# Mutating an antibody Fv against a cupin domain

A proline in a surface loop marks this site on a cupin type-2 domain-containing protein. Beside it, strands present a nonpolar patch and arginine side chains.

Target sequence: MPPIDLTETADALPEAWSSLPLGLPGPTALKVLRMDGRPLPPERHDAAEALLVLDGVLRLLVDGVPVELRAGQLFVVGAGVEHAVAPGSTGTLVLVEPAAAA

Starting Fv: VH: EVQLVESGGGLVQPGGSLRLSCAASGLTISDDDMSWVRQAPGKGLEWVSVFGEKGRINNADSVKGRFTISRDNSKNTLYLQMNSLRAEDTAVYYCARIAVVTDDGVWGQGTTVTVSS VL: DIQMTQSPSSLSASVGDRVTITCRASQSIEWALNWYQQKPGKAPKLLIYAASTLASGVPSRFSGSGSGTDFTLTISSLQPEDFAIYYCQELYDYYDSMTFGPGTKVDIK

Computed backbone of the complex, before any changes:
């Protein structure tokens, strides 16, 4: 699934102040982290997660397909989809994912 | 077409200074991490410096304190200011965008720096 | 800093031979490794990125494998144009260092 350009998407909407659902999961946790340029090993999760780059760049391999997100771009990694963080991913990353079980 | 063109190499005495330039076309250097890589005659490749998005900079230990990487976004040009040059700095200097997860790496043709009396 | 080694430092082989070059990192670099070919007087040419992904336009006789500390570049059937020096590069410490291996020279017998 290609990255979503939030600015381009918003500009294409027929009306101002009208929001577009982006397919985010249900009961959710919003998280932020700093990316430091080091890679992460491949992982997969039971549920989808959304990745939003506030600043910097996120470089991913998603089932072996490269995906690069720049500031203002959002990508939803589907449940069970293998993904790995590539070297040179830096900046601020916002995560939207299911809330952790209590 | 993406191109990187280095210039500014030449002959310089030990202790001298030189500034290399890397003019980019077909890419916007403010959007990418850019590196300098050098190769001494008959030797292997050595990473020298990186200028990242948001101004993150690092230099190899062998040049730290002597070389300064910078860029001018209005000219789409990367620079390497080389001070206190030594004979071991003699090399071909390449400007590069290093491929990570996509086949978007680009190397310039190199510019030659010779440090000798 | 991560140290990179390559083996062998040089080799001679005949057209059609299978050639294997290894690269070893001093600590795990996960999958963050590139392979390059360099011919005399030319800039390095990317062959393999992300340890095993073949760059566009590179012949399929080239392949990369490995993860962690041990990596292999294989040329399944050596051709005359493969006479070059081959370098690996780690990208794990991307903003700290991006160390190259010392190179492997491949000569045609």
């Amino acid at each position: 699934m290609p990255p979503i350009d939030l600015t381009e998407t918003a500009d294409a909407l027929p009306e101002a102040w009208s929001s577009l659902p982006l397919g985010l999961p249900g009961p959710t946790a919003l998280k932020v982290l700093r990316m430091d340029g080091r890679p992460l090993p491949p992982e997969r999760h039971d549920a989808a997660e959304a990745l939003l780059v506030l600043d910097g760049v996120l470089r991913l391999l998603v089932d072996g397909v490269p995906v690069e997100l720049r500031a203002g771009q959002l990508f939803v990694v589907g449940a069970g989809v293998e993904h790995a963080v590539a070297p040179g991913s830096t900046g601020t990353l916002v995560l939207v994912e299911p809330a952790a079980a209590a | 077409e993406v191109q990187l063109v280095e210039s500014g190499g030449g002959l310089v005495q030990p202790g001298g200074s030189l500034r290399l330039s890397c003019a980019a076309s077909g890419l916007t250097i403010s959007d990418d991490d850019m590196s300098w890589v050098r190769q001494a005659p008959g030797k292997g490749l050595e990473w020298v410096s990186v200028f990242g998005e948001k101004g993150r900079i690092n230099n190899a230990d062998s040049v730290k304190g002597r070389f300064t990487i910078s860029r001018d976004n209005s000219k789409n040009t990367l620079y390497l200011q080389m001070n206190s040059l030594r004979a071991e700095d003699t090399a071909v200097y390449y400007c590069a965008r290093i491929a990570v997860v996509t086949d978007d790496g680009v190397w310039g043709q190199g510019t030659t720096v010779t440090v000798s009396s | 800093d991560i140290q990179m080694t390559q083996s062998p430092s040089s080799l001679s082989a005949s057209v059609g031979d299978r050639v294997t070059i290894t690269c070893r990192a001093s600590q795990s670099i996960e999958w963050a490794l590139n392979w390059y070919q360099q011919k005399p007087g030319k800039a390095p040419k990317l062959l393999i990125y992300a340890a095993s992904t073949l760059a566009s336009g590179v012949p399929s006789r080239f392949s990369g494998s490995g993860s962690g500390t041990d990596f292999t570049l294989t040329i399944s059937s050596l051709q005359p144009e493969d006479f070059a020096i081959y370098y690996c590069q780690e990208l794990y410490d991307y903003y700290d260092s991006m160390t190259f291996g010392p190179g492997t020279k491949v000569d045609i017998k």

All structures and outcomes here are computed predictions, and none has been tested experimentally. Numbering is sequential along each chain. Binder residues carry VH or VL, and unprefixed residues belong to the target.

At the start, that proline, P87, meets VH V100 and several VL side chains. VH V101 and VL W31 share the patch around L61 and A86. Salt bridges join VH D33 to R59, VH D32 and VH E53 to R70, and VH K54 to D55. Each trial is compared with the parent, the best design so far.

## Trial 1: VL Y95→N

Predicted binding is about the same with VL Y95→N, and the parent stays. The CDR-L3 tyrosine lies against G37 and T90, whereas the shorter asparagine makes no steady contact. Elsewhere, VL W31 gains a hydrogen bond to the L40 backbone. Either the ring contributes little in this parent or the new bond offsets its loss.

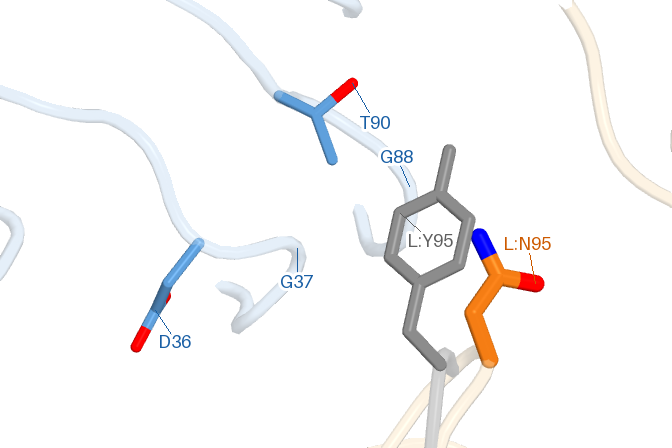
VL Y95→N near D36, G37, G88 and T90, with the old side chain gray, the new one orange and target residues blue. These views use one predicted model apiece and draw its polar contacts as dashes; the text counts only contacts that most of the models share.

## Trial 2: VH V101→F

VH V101→F strengthens predicted binding and becomes the parent. In CDR-H3, valine touches R59, L61, P66 and A86. Phenylalanine keeps these and adds L60, suggesting that the broad ring covers this patch more fully.

VL W31 also gains P39 and a hydrogen bond to the L40 backbone. VH E53 loses G56, while VL A32 and VL Y95 ease away from P87 and G37, respectively.

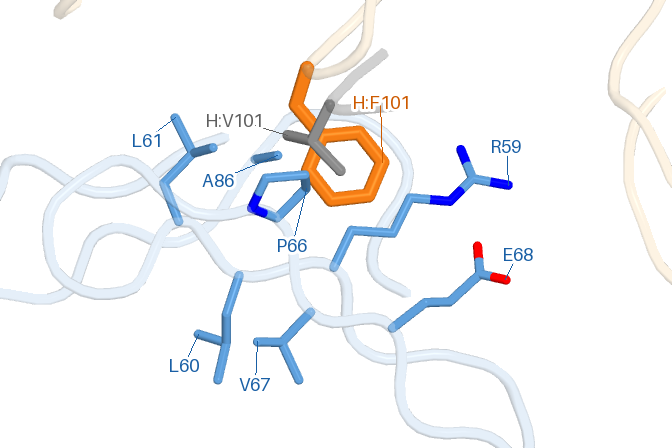
VH V101→F among R59, L60, L61, P66 and A86.

## Trial 3: VL E30→L/L91→G/Y92→Q/Y94→K

Predicted binding is weaker with these four mutations, and the parent is kept. The variant has no reliable pose, so only the old contacts can be read. VL E30 rests on P39 and P41, VL L91 on P87, VL Y92 on R38 and P39, and VL Y94 on P87 and G88. Stripping leucine and two rings from CDR-L3 plausibly uncovers the prolines, but the effects cannot be separated.

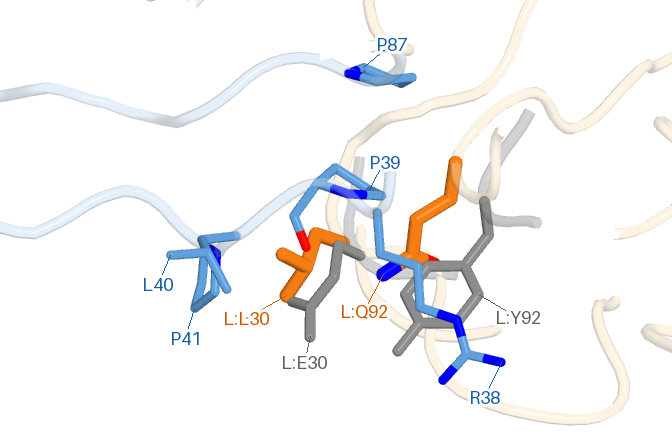
VL E30→L/Y92→Q overlaid on the parent's pose near R38, P39, L40 and P41.

## Trial 4: VH I57→T and VL E30→I/W31→F/D93→N

This combination gives stronger predicted binding, and all four mutations carry forward. In CDR-L1, VL I30 keeps P39 and P41 and adds L40, a nonpolar stretch that should suit isoleucine better than glutamate. VL F31 retains L61, A84 and A86 but gives up tryptophan's contacts with P39, V85 and P87 and its hydrogen bond to L40.

VL N93 only grazes R38, where aspartate forms a salt bridge. Neither residue at VH 57 steadily touches the target, and VH F101 gains V67. Better nonpolar fit may outweigh the lost polar bonds, though no single mutation can take the credit.

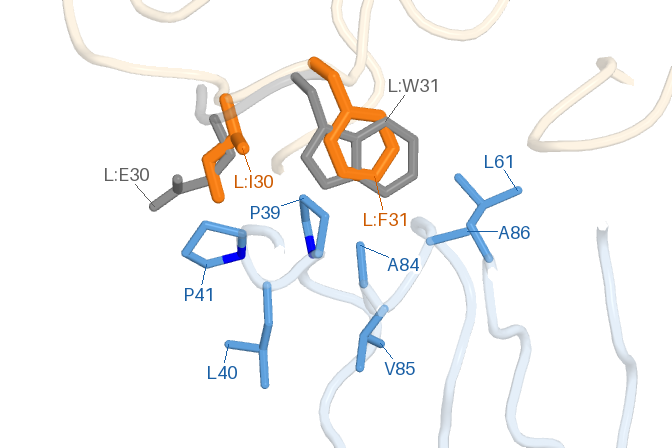
VL E30→I/W31→F beside P39, L40, P41, L61, A84 and A86.

## Trial 5: VL A32→G/Y95→I

The pair makes predicted binding much weaker and is dropped. In the parent, VL A32 brushes P39 and P87, and VL Y95 covers G88 and T90. The variant cannot be placed with confidence. Glycine may loosen CDR-L1, or branched isoleucine may fit poorly. Since asparagine at VL 95 is tolerated in trial 1, loss of the ring is an uncertain explanation.

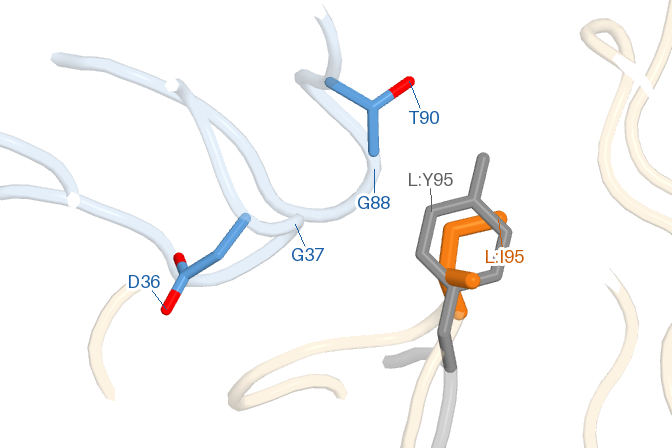
VL Y95→I set on the parent's pose near D36, G37, G88 and T90.

## Trial 6: VH D33→Y/V100→E/F101→I and VL Y94→H

Much weaker predicted binding follows, so the parent stands. No dependable pose emerges. The mutations remove VH D33's charge partnership with R59, put a carboxylate where VH V100 meets A86 and P87, shrink VH F101 and alter the ring over P87 and G88. Any of these could be costly.

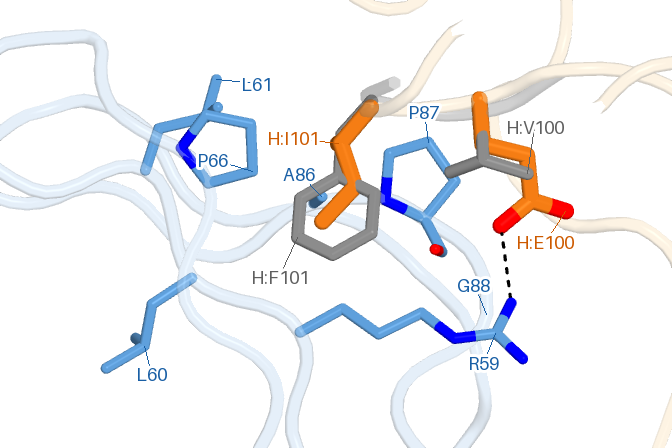
VH V100→E/F101→I with R59, L61, P66, A86 and P87.

## Trial 7: VL Y94→K

VL Y94→K alone leaves predicted binding far weaker and is discarded. Tyrosine lies on P87 and G88, while the lysine variant has no trustworthy pose. Proline and glycine offer a surface suited to a flat ring, which a flexible, charged chain probably cannot replace. This mutation may also contribute to the loss in trial 3.

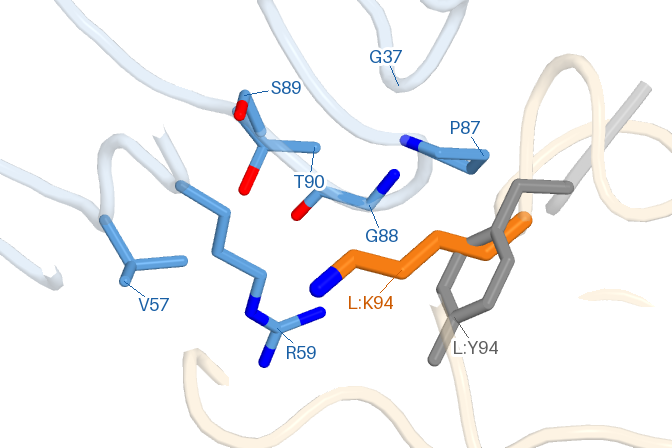
VL Y94→K superposed on the parent's pose near R59, P87, G88 and T90.

## Trial 8: VL N93→Y

With VL N93→Y, predicted binding is far weaker, and asparagine stays. The parent's side chain scarcely reaches R38 and the variant's pose is uncertain, so contacts do not explain the result. Both aspartate and asparagine are accommodated here, hinting that CDR-L3 needs a small polar residue to keep its shape.

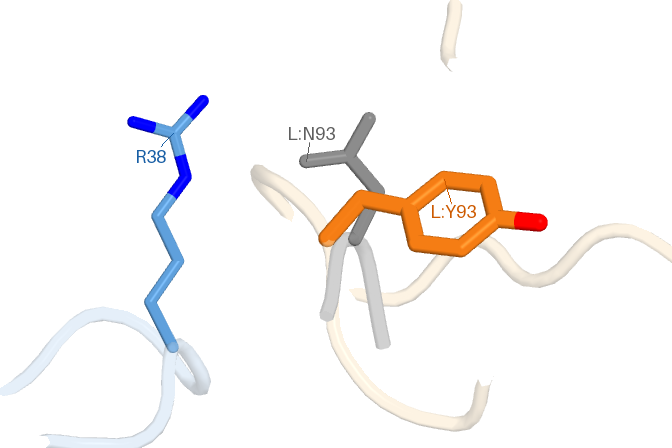
VL N93→Y laid onto the parent's pose beside R38.

## Trial 9: VH F101→L and VL Y95→L

The two leucines weaken predicted binding and are not kept. VH L101 holds R59, L61, P66 and A86 but loses L60 and V67, returning to valine's footprint. VL L95 only skims G88 and T90, and VL L91 leaves P87.

In exchange, VL F31 reaches P87, and VL N93 touches G37 and hydrogen-bonds to the D36 backbone. The result agrees with a preference for a ring at VH 101, although both mutations may contribute.

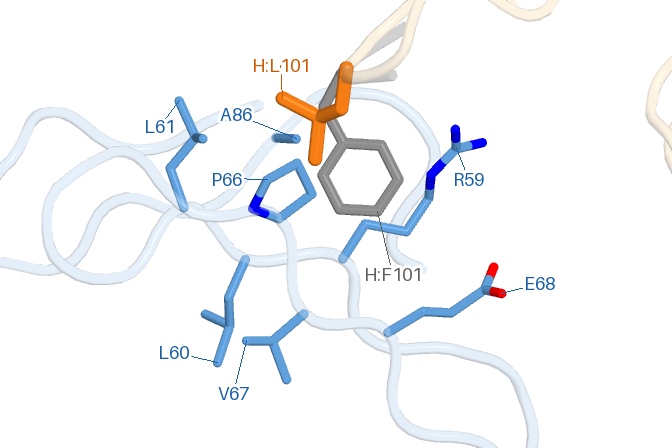
VH F101→L against R59, L60, L61, P66, V67 and A86.

## Trial 10: VH V100→L and VL I30→R/Y92→R/Y95→Q

Predicted binding becomes much weaker, leaving the parent in place. The Fv finds no convincing pose. Arginines replace VL I30, on P39 through P41, and VL Y92, on R38 and P39, so positive charge near R38 may be repelled. The extra bulk at VH 100 beside P87 and the lost ring over G88 and T90 are also possible causes.

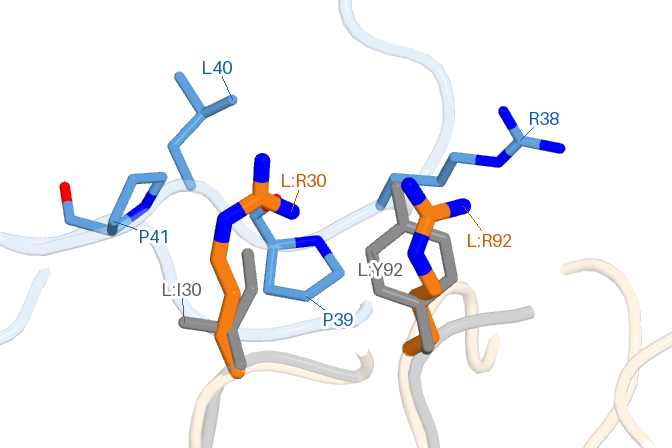
VL I30→R/Y92→R overlaid on the parent's pose along R38, P39, L40 and P41.

## Trial 11: VL F31→N/L91→R/Y94→F/Y95→D

This set is predicted to bind far more weakly and is not carried forward. Its pose is unresolved. Polar or charged groups replace VL F31 on L61, A84 and A86, VL L91 on P87, and VL Y95 on G88 and T90. Burying them would likely cost hydration with little return. The effect of removing VL Y94's hydroxyl is hidden among these changes.

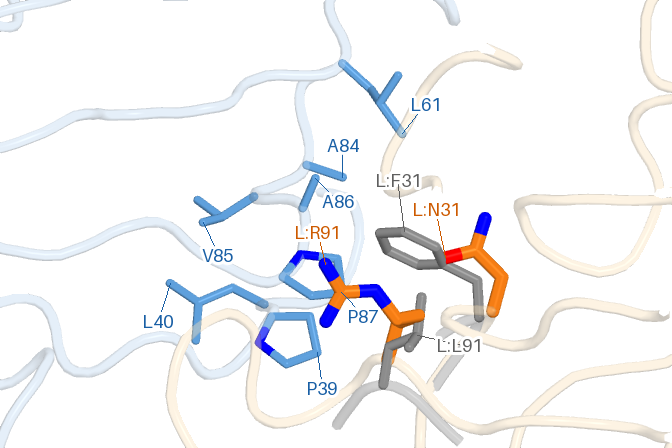
VL F31→N/L91→R set on the parent's pose near L61, A84, A86 and P87.

## Trial 12: VL Y94→V

Valine here gives weaker predicted binding, so tyrosine remains. VL V94 makes only glancing contact with P87 and G88. VL F31 gains P39, but the salt bridge from VH D33 to R59 disappears. Read with trial 7, this suggests that the position needs tyrosine's breadth and that nonpolar character alone is insufficient.

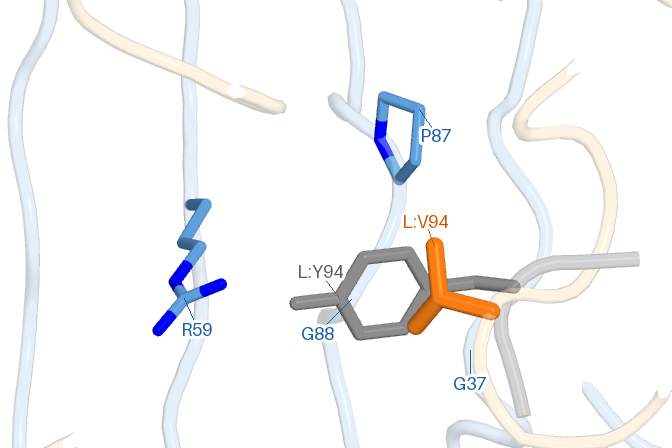
VL Y94→V near G37, R59, P87 and G88.

## Trial 13: VL F31→P/Y94→F

Predicted binding is far weaker for this pair, and the parent is retained. No reliable pose is available. Proline removes the aromatic ring from L61, A84 and A86 and may distort CDR-L1. Phenylalanine at VL 94 could still cover P87 and G88, but it is never tried alone, so the hydroxyl's role stays open.

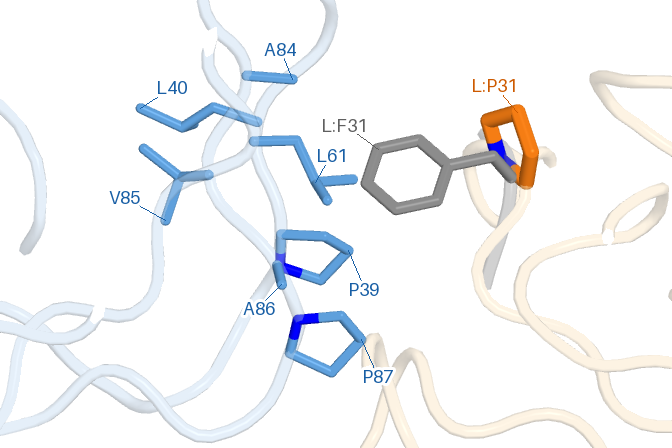
VL F31→P superposed on the parent's pose near L61, A84, A86 and P87.

## Trial 14: VH F101→D and VL F31→M

These mutations make predicted binding much weaker and are set aside. The variant lacks a credible pose. Both rings that share L61 and A86 are gone. Aspartate probably suits that nonpolar surface poorly despite nearby R59, and flexible methionine may cover it less well than a ring.

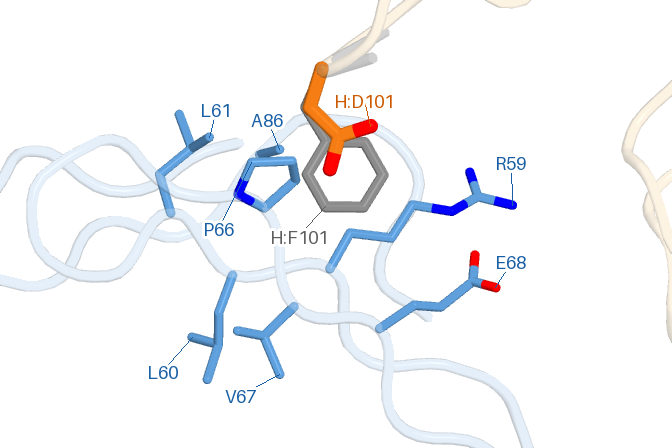
VH F101→D among R59, L60, L61, P66 and A86.

## Trial 15: VH E53→L/T102→G

Predicted binding is stronger with VH E53→L/T102→G, which becomes the parent. In CDR-H2, glutamate touches G56 and pairs with R70, whereas leucine settles on V57 and T90. VH D32 regains its starting salt bridge to R70, and VH K54 adds G56 and T90.

VH G102 gives up threonine's contact with P66, and VH F101 loses V67. New nonpolar packing with R70 still paired is a plausible reason for the gain, but glycine could also help by relaxing CDR-H3.

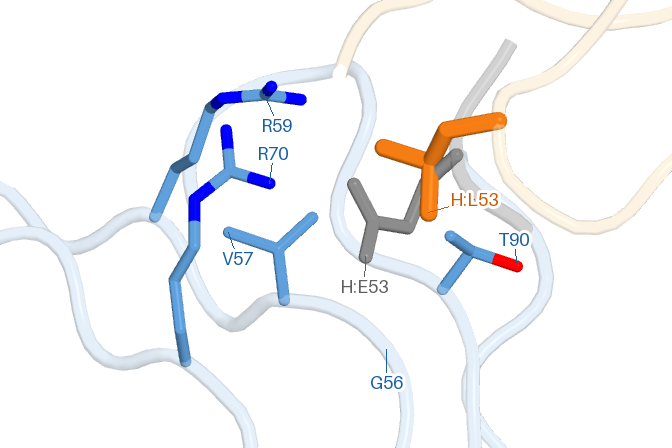
VH E53→L near G56, V57, R59, R70 and T90.

## The resulting design

The best design comes from trial 15 and carries VH E53→L/I57→T/V101→F/T102→G and VL E30→I/W31→F/D93→N. Its predicted binding is far stronger than the starting Fv's, with moderate confidence in the modelled interface.

Final Fv: VH: EVQLVESGGGLVQPGGSLRLSCAASGLTISDDDMSWVRQAPGKGLEWVSVFGLKGRTNNADSVKGRFTISRDNSKNTLYLQMNSLRAEDTAVYYCARIAVFGDDGVWGQGTTVTVSS VL: DIQMTQSPSSLSASVGDRVTITCRASQSIIFALNWYQQKPGKAPKLLIYAASTLASGVPSRFSGSGSGTDFTLTISSLQPEDFAIYYCQELYNYYDSMTFGPGTKVDIK

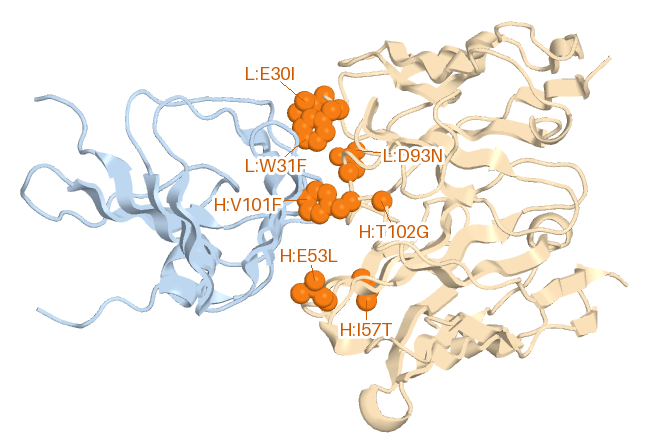
The whole complex, with the target pale blue, the binder pale orange and side chains that differ from the start as orange spheres.

## What this target wants

The predictions favor aromatic rings over a nonpolar center. The clearest evidence is for phenylalanine at VH 101, across L60, L61, P66 and A86, and tyrosine at VL 94, over P87 and G88. With support only from combined mutations, they also favor a ring at VL 31 beside L61, isoleucine at VL 30 along P39 to P41, and leucine at VH 53 on V57 and T90. VH V100 and VL L91 retain nonpolar contact with P87, and VL Y92 covers R38 and P39.

Around that center, the favored design pairs complementary charges: VH D33 with R59, VH D32 with R70, and VH K54 with D55. The predictions argue against lysine or valine at VL 94 and against tyrosine in place of the small polar residue at VL 93. More tentatively, they discourage shrinking the rings on L61 or placing charged side chains against that patch and P87.